Mutating a nanobody against a DnaA N-terminal domain-containing protein

The target, from an unclassified Zixibacteria organism, had this sequence: MVKEGGNAFEQLPTGFEDQEEWQVEVYANLKRVSDWIAESIPGPKGERLLQVELDRKLDEYKEKSFGWMVKQAQKAQLNEVLCGQPDQKGQDMILSSTYLVSREQREDFRTVVRLLAKEYRSKGLVFECTGPRVPNDSVW

The starting nanobody was: EVQLVESGGGLVQTGDSLRLSCAASGSLGDFPFMAWFRQAPGKQRELVARVGVGTSTYYADFAKVRFTISRDTAKQTVYLQMSSLRPEDTAVYYCAVIRISGDYWGQGTQVTVSS

The predicted pose of the binder on its target:
């Protein structure tokens, strides 16, 4: 018999006893993203081309990040990201997402988030990962 | 530099089993999973199965019952046990190490299932 910390305070069983919610928010420091892109596109390309490339790269980063995280989950939801959300240093939230993750997937999910954060740090992204939480079955 | 070498393919009959192996040489670095893909003639390459850094696995719907992926971390080897093979399973099977920074792919091994 194995005692776990949760058994004494037993969270009420739901249909999700082997599953957990994780939330990931991704923020872009637009100056750093722009600086990275400018280093990749030397020459007199003009400010309007840089803005188009910025938008394209942010969409790419968002799609790739979400794609990697969803592969490590049973289900995922994209949350609404509202324009003008405040952050600490003018960073913009570009992705808000919630994942239903089995306990067997937990370490792989967390590893992917850490590796994404590492890969994209120099490109101007910051990842904030919150969890685990008990799943709300009215949402899933 | 990493090289992936697949083995175990061949010509078999409907209903047979095969076990594919893929051994990685060199340092794999940080990677989230190893996987098997396949590409049938005239079709796009598709995921068959993947195994994560830990023990979690994922299977495409067509593989879920009949195929089993496993890995031997000490040997840096991933296996695909295929059972109850059908002519539809005829394809080149590719081993992959899938990483956020970029993937490594094997040369592929042919599996041909005759009726």
């Amino acid at each position: 018999m194995v005692k776990e910390g949760g058994n004494a305070f037993e969270q009420l069983p739901t249909g999700f006893e082997d599953q957990e919610e994780w939330q990931v928010e991704v923020y872009a420091n637009l100056k750093r993203v722009s600086d990275w892109i400018a280093e990749s596109i030397p020459g007199p390309k003009g400010e309007r081309l840089l803005q188009v490339e910025l938008d394209r790269k942010l969409d790419e980063y968002k799609e790739k990040s979400f794609g990697w995280m969803v592969k490590q989950a049973q289900k995922a939801q994209l949350n609404e990201v509202l324009c003008g959300q405040p952050d600490q240093k003018g960073q913009d939230m570009i992705l808000s997402s919630t994942y239903l993750v089995s306990r067997e997937q937990r370490e792989d999910f967390r590893t992917v988030v850490r590796l994404l954060a590492k890969e994209y740090r120099s490109k101007g992204l910051v990842f904030e990962c919150t969890g685990p939480r008990v799943p709300n079955d009215s949402v899933w | 530099e990493v090289q992936l070498v697949e083995s175990g393919g061949g010509l078999v009959q409907t209903g047979d089993s095969l076990r594919l192996s893929c051994a990685a040489s060199g340092s794999l670095g940080d990677f989230p999973f190893m996987a098997w893909f396949r590409q049938a003639p005239g079709k796009q390459r598709e995921l068959v199965a993947r195994v994560g850094v830990g023990t979690s696995t994922y299977y495409a719907d067509f593989a879920k019952v009949r195929f089993t992926i496993s890995r031997d971390t000490a040997k840096q080897t991933v296996y695909l046990q295929m059972s109850s093979l059908r002519p539809e399973d005829t394809a080149v099977y590719y081993c992959a190490v899938i990483r956020i920074s970029g993937d490594y792919w094997g040369q592929g091994t042919q599996v041909t299932v005759s009726s």

The site was a helical surface with a hydrophobic patch (W68, V112, L115, L116), acidic residues (E104, E107, D108, E119) and the lysines K71 and K118. The nanobody reached it with all three CDR loops. Residues are numbered sequentially along each chain, not by an antibody scheme. Every structure and binding effect here was computed, not measured.

Design 1. Benchmarked against the starting nanobody, G54K ranked higher for predicted binding. In CDR2, G54 had offered a backbone hydrogen bond to the target's D108. Lysine kept it and packed against E107 and D108, where a positive charge plausibly suited the acidic surface. The binder's T55 and S56 also gained hydrogen bonds, to the target's D108 and Q72 respectively. G54K was carried forward.

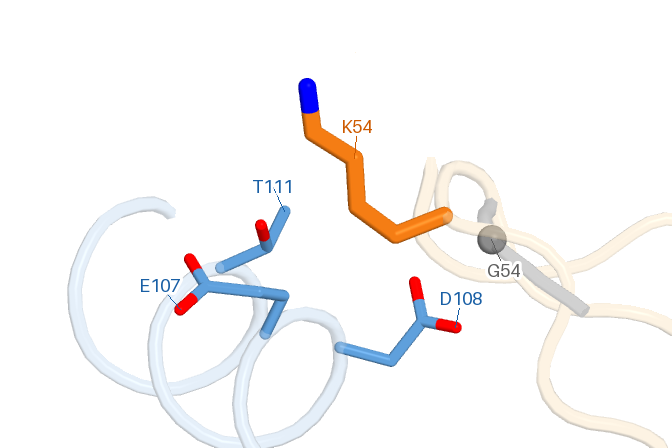
G54K beside target E107, D108 and T111, with the old side chain gray, the new one orange and target residues blue. Only one of the repeated predictions is pictured each time, with dashes for its possible hydrogen bonds; a bond that most other predictions lack is treated as absent in the text.

Design 2. F33Q+T55K+I98W: a far worse predicted binder than the best design so far. F33 in CDR1 had rested on the target's W68, K71 and Q72, I98 in CDR3 had touched W68, and T55 had bonded to D108 through its backbone. The variant had no reliable pose. Disturbing two contacts with W68 may have hurt, but the mutations could not be judged separately.

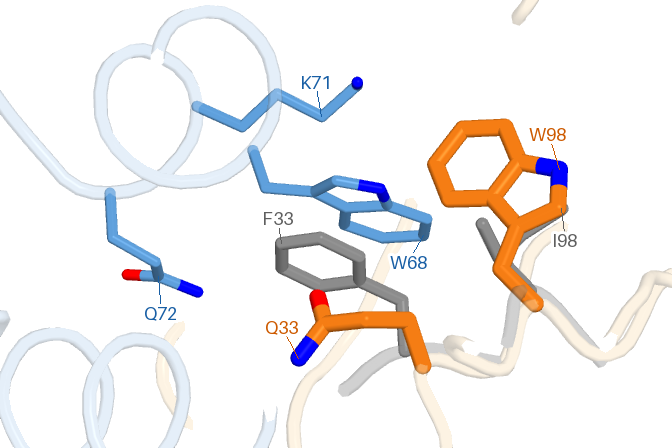
F33Q and I98W laid onto the earlier pose, with target W68, K71 and Q72.

Design 3. The verdict on S56G was reduced predicted binding. The CDR2 serine had hydrogen-bonded to the target's Q72 and D108, whereas glycine only grazed E104 and D108. The binder's K54 lost its hold on D108 too, suggesting that the small hydroxyl side chain helped seat the whole loop.

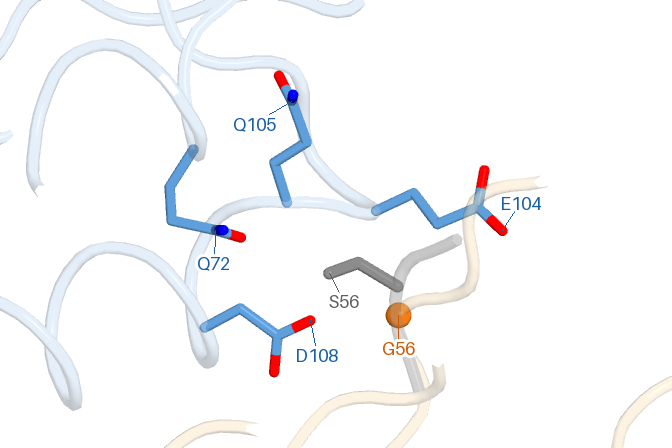
S56G with target Q72, E104, Q105 and D108.

Design 4. The short version for I100S: likely much worse binding. I100 in CDR3 had nestled among the target's W68, L115, L116 and E119. Serine is probably too small and polar to fill that largely hydrophobic spot, and no dependable pose emerged.

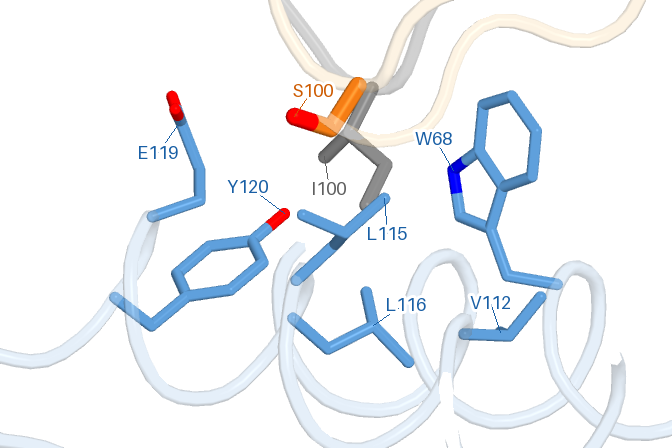
I100S laid onto the earlier pose, with target W68, V112, L115, L116, E119 and Y120.

Design 5. Against the best design so far, D30Y ranked far lower for predicted binding. D30 in CDR1 had leaned on the target's L115 and formed a salt bridge with K118. Tyrosine removed the charge and added bulk, either of which might explain why the binder could not be placed with confidence.

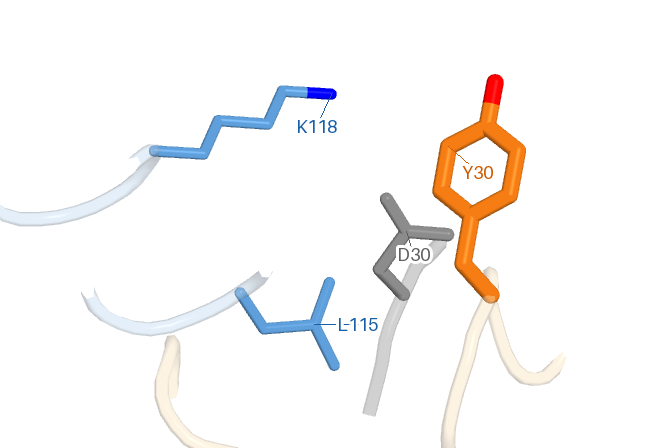
D30Y with target L115 and K118.

Design 6. I98K: a better predicted binder. Like isoleucine, the lysine packed on the target's W68, while the binder's T55 lost its backbone bond to D108. Lysine can lay its long carbon chain and positive tip over an aromatic ring, but the contacts alone did not explain the gain. I98K joined G54K in the best design so far.

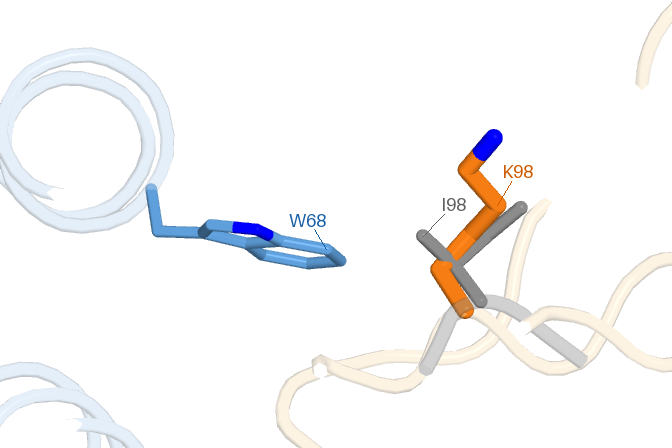
I98K with target W68.

Design 7. The verdict on F31I+P32L+S101R was sharply reduced predicted binding. P32 in CDR1 had sat against the target's W68, V112 and L115, while F31 only brushed L115 and S101 in CDR3 only brushed E119. No convincing pose was found. Position 32 had the most contact to lose, but any of the three could have been responsible.

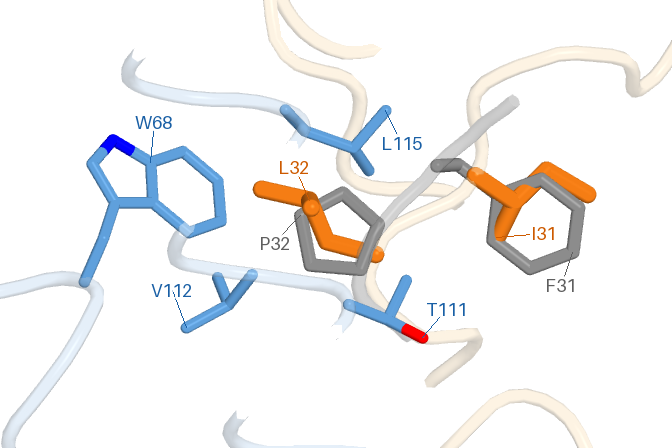
P32L and F31I laid onto the earlier pose, with target W68, T111, V112 and L115.

Design 8. The short version for V53A: likely much worse binding. V53 in CDR2 had made a backbone hydrogen bond to the target's D108. Alanine held no steady contact, and the binder's S56 lost contacts with Q105 and D108. Alanine has the same backbone, so the effect was probably indirect, through how this version of the loop sat.

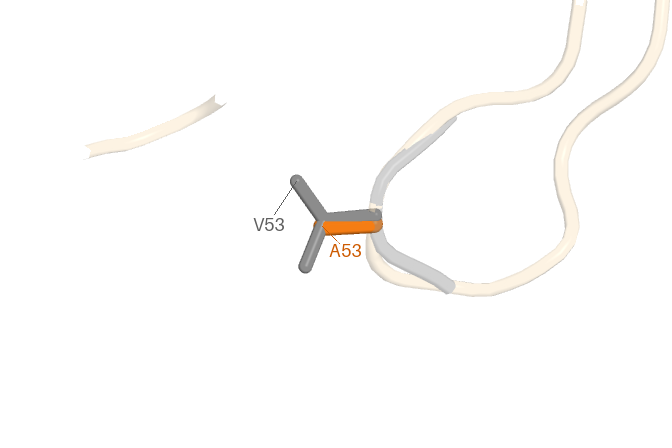
V53A, with the old binder laid onto the new pose and no target residue close enough to draw.

Design 9. Benchmarked against the best design so far, K98D ranked far lower for computed binding. Lysine had lain against the target's W68, and with aspartate the pose became uncertain. A short, negative side chain probably cannot cover the ring as lysine or isoleucine did.

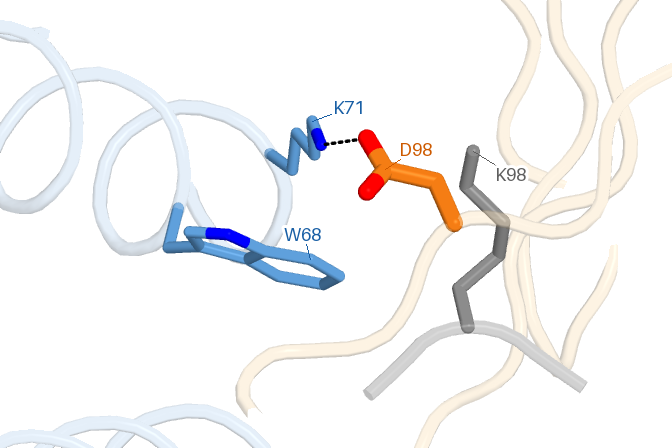
K98D with target W68 and K71.

Design 10. T55I+S56N+I100S: a far worse predicted binder. T55 had been only lightly touching the target's D108, but S56 had bonded to Q72 and D108, and I100 had occupied the hydrophobic patch. No trustworthy pose remained. I100S had been very costly alone, so this said little about the two CDR2 mutations.

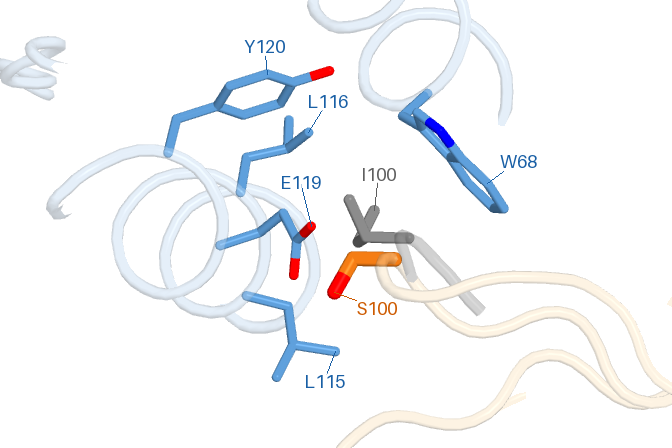
I100S laid onto the earlier pose, with target W68, L115, L116, E119 and Y120.

Design 11. The verdict on K54A+R99T+I100L was greatly reduced predicted binding, with no settled pose. The mutations removed the lysine lying on the target's E107 and D108, replaced a CDR3 arginine that skimmed W68, and reshaped the side chain beside L115 and L116. Their shares of the loss could not be separated here.

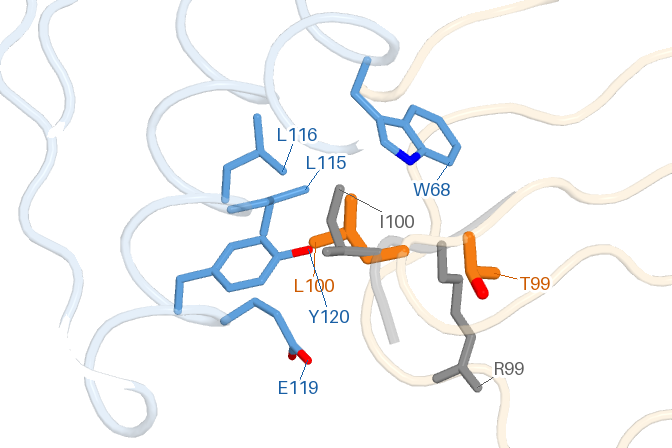
I100L and R99T with target W68, L115, L116, E119 and Y120.

Design 12. The short version for S56G, now on top of I98K: likely much worse binding. Serine had again been bonding to the target's Q72 and D108, as well as packing on Q105. This time glycine left no credible pose, strengthening the case that the serine anchored CDR2.

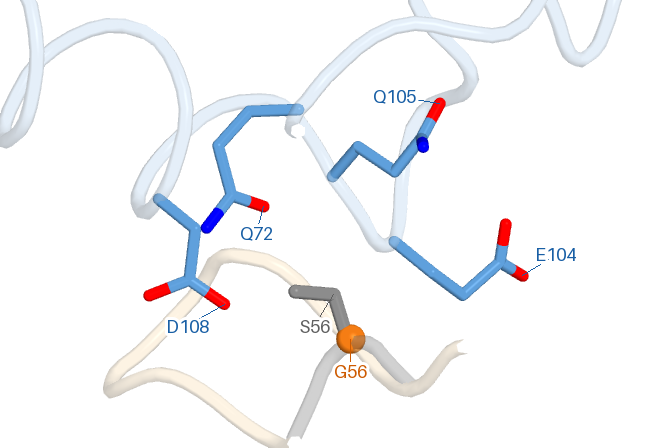
S56G laid onto the earlier pose, with target Q72, E104, Q105 and D108.

Design 13. Compared with the best design so far, R50E ranked far lower for predicted binding. R50 in CDR2 had packed on the target's K71 and hydrogen-bonded to its backbone. Glutamate formed a salt bridge with K71 instead, but CDR1 shifted: F31 met the target's Q72, D108 and V112, while P32 left W68, V112 and L115. The new charge pair apparently did not make up for that rearrangement.

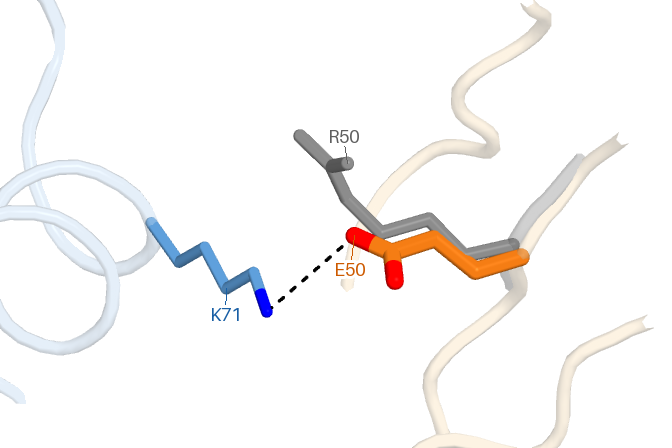
R50E with target K71, the old binder laid onto the new pose.

Design 14. D30T+F31L+V53F: a far worse predicted binder. D30 had touched the target's L115 and, in this model, paired with R114. F31 had been marginal, and V53 had bonded to D108 through its backbone. The variant could not be docked reliably. A lost charge or a crowded CDR2 were both plausible causes, though neither was isolated.

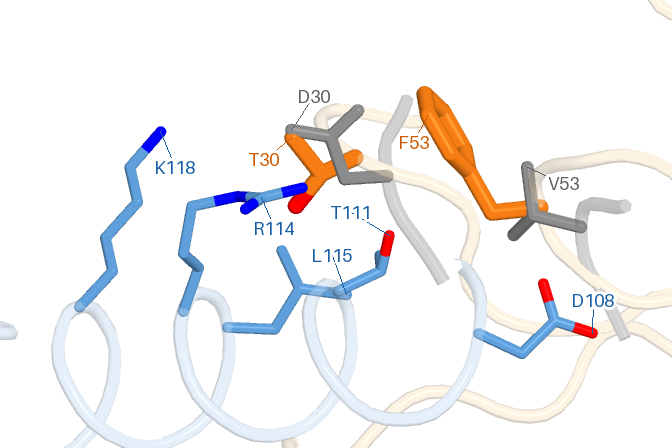
D30T and V53F with target D108, T111, R114, L115 and K118.

Design 15. The verdict on F33E was reduced predicted binding. Phenylalanine had packed on the target's W68 and K71. Glutamate still touched W68 and gained a salt bridge to K71, but the binder's R50 lost its bond to the K71 backbone, P32 left V112, and S56 let go of Q72. Again, pairing with K71 seemed to cost more than it returned.

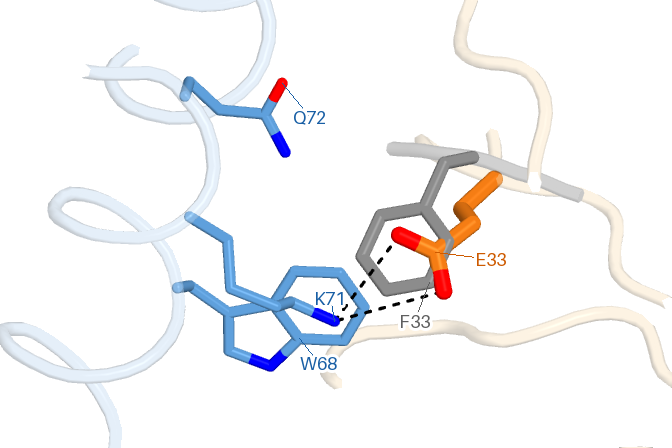
F33E with target W68, K71 and Q72.

Design 16. The short version for P32I+V53A+T55G: likely better binding. I32 covered the same target residues as proline (W68, V112 and L115). A53 kept the backbone bond to D108, and G55 made one where threonine had hardly been in contact. The binder's F33 lost W68, and S56 lost Q72. Since V53A alone had done badly, its effect evidently depended on its companions. Glycine may have let CDR2 settle around D108, but no single mutation could be credited. All three were carried forward.

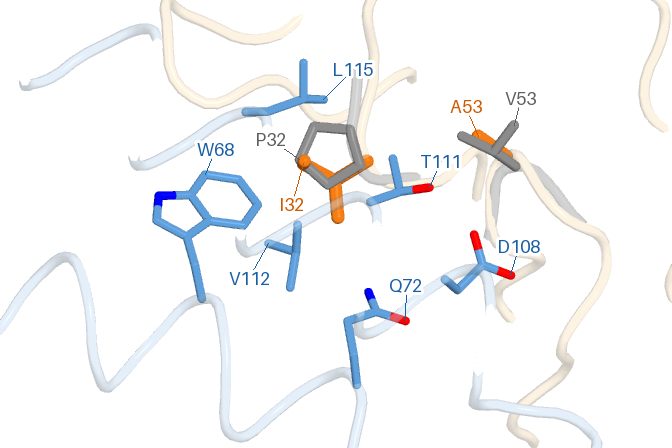
P32I and V53A with target W68, Q72, D108, T111, V112 and L115.

Design 17. Benchmarked against the best design so far, I100L ranked far lower for predicted binding. Isoleucine had still been packed among the target's W68, L115, L116 and E119, and leucine gave no secure pose. The two have the same size and similar hydrophobicity but branch differently, so shape appeared to matter here.

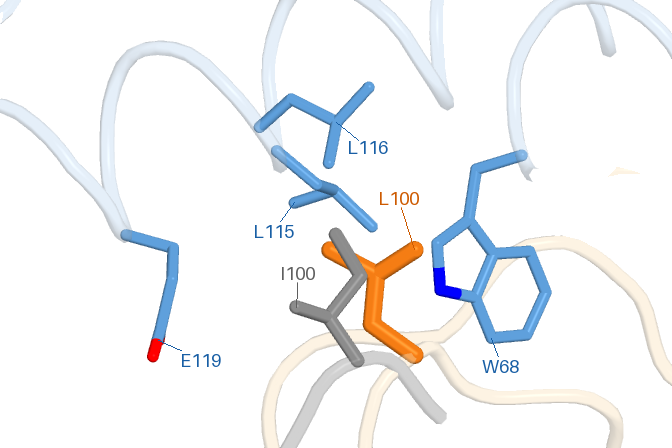
I100L with target W68, L115, L116 and E119.

Design 18. F31L+K54A+T57L: a far worse predicted binder, with no clear pose. F31 had only skirted the target's L115, but K54 had lain on E107 and D108, and T57 in CDR2 had hydrogen-bonded to E104. Stripping polar side chains from the loop facing these acids was a likely cause, though none of the mutations was tested alone.

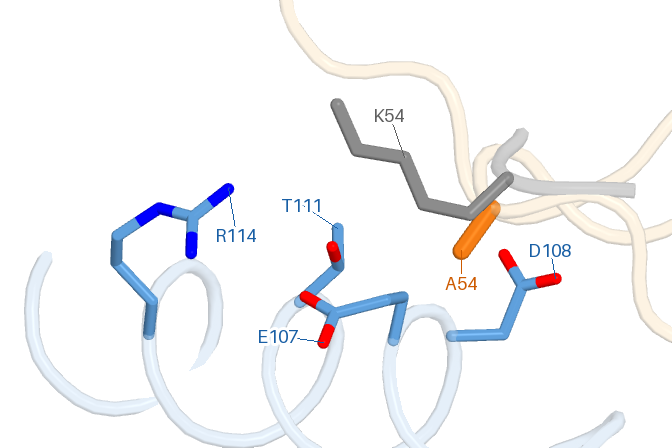
K54A laid onto the earlier pose, with target E107, D108, T111 and R114.

The best design overall was design 16, carrying P32I+V53A+G54K+T55G+I98K. It had a confidently modelled interface and far better predicted binding than the start. Its sequence was: EVQLVESGGGLVQTGDSLRLSCAASGSLGDFIFMAWFRQAPGKQRELVARVGAKGSTYYADFAKVRFTISRDTAKQTVYLQMSSLRPEDTAVYYCAVKRISGDYWGQGTQVTVSS

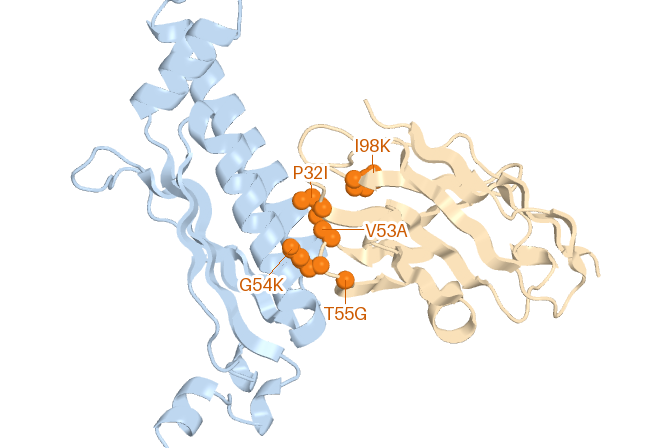
The final complex, with the target pale blue, the binder pale orange and side chains that differ from the start as orange spheres.

At the target's hydrophobic patch, the predictions favored close-fitting side chains: isoleucine at binder position 100, isoleucine or proline at 32, and the long chain of lysine at 98 against W68. At the acidic stretch, they favored a CDR2 whose backbone at positions 53 to 56 bonded to the target's D108, with lysine at 54, serine at 56 and T57 reaching E104. Around the edges, they favored keeping the binder's D30 near the target's K118 or R114, and its F33 and R50 against K71.

The predictions argued against serine or even leucine at 100, glycine at 56, aspartate at 98 and tyrosine at 30. They also disfavored glutamate at 33 or 50, despite the salt bridge to the target's K71, and supported alanine at 53 only in the company of P32I+T55G.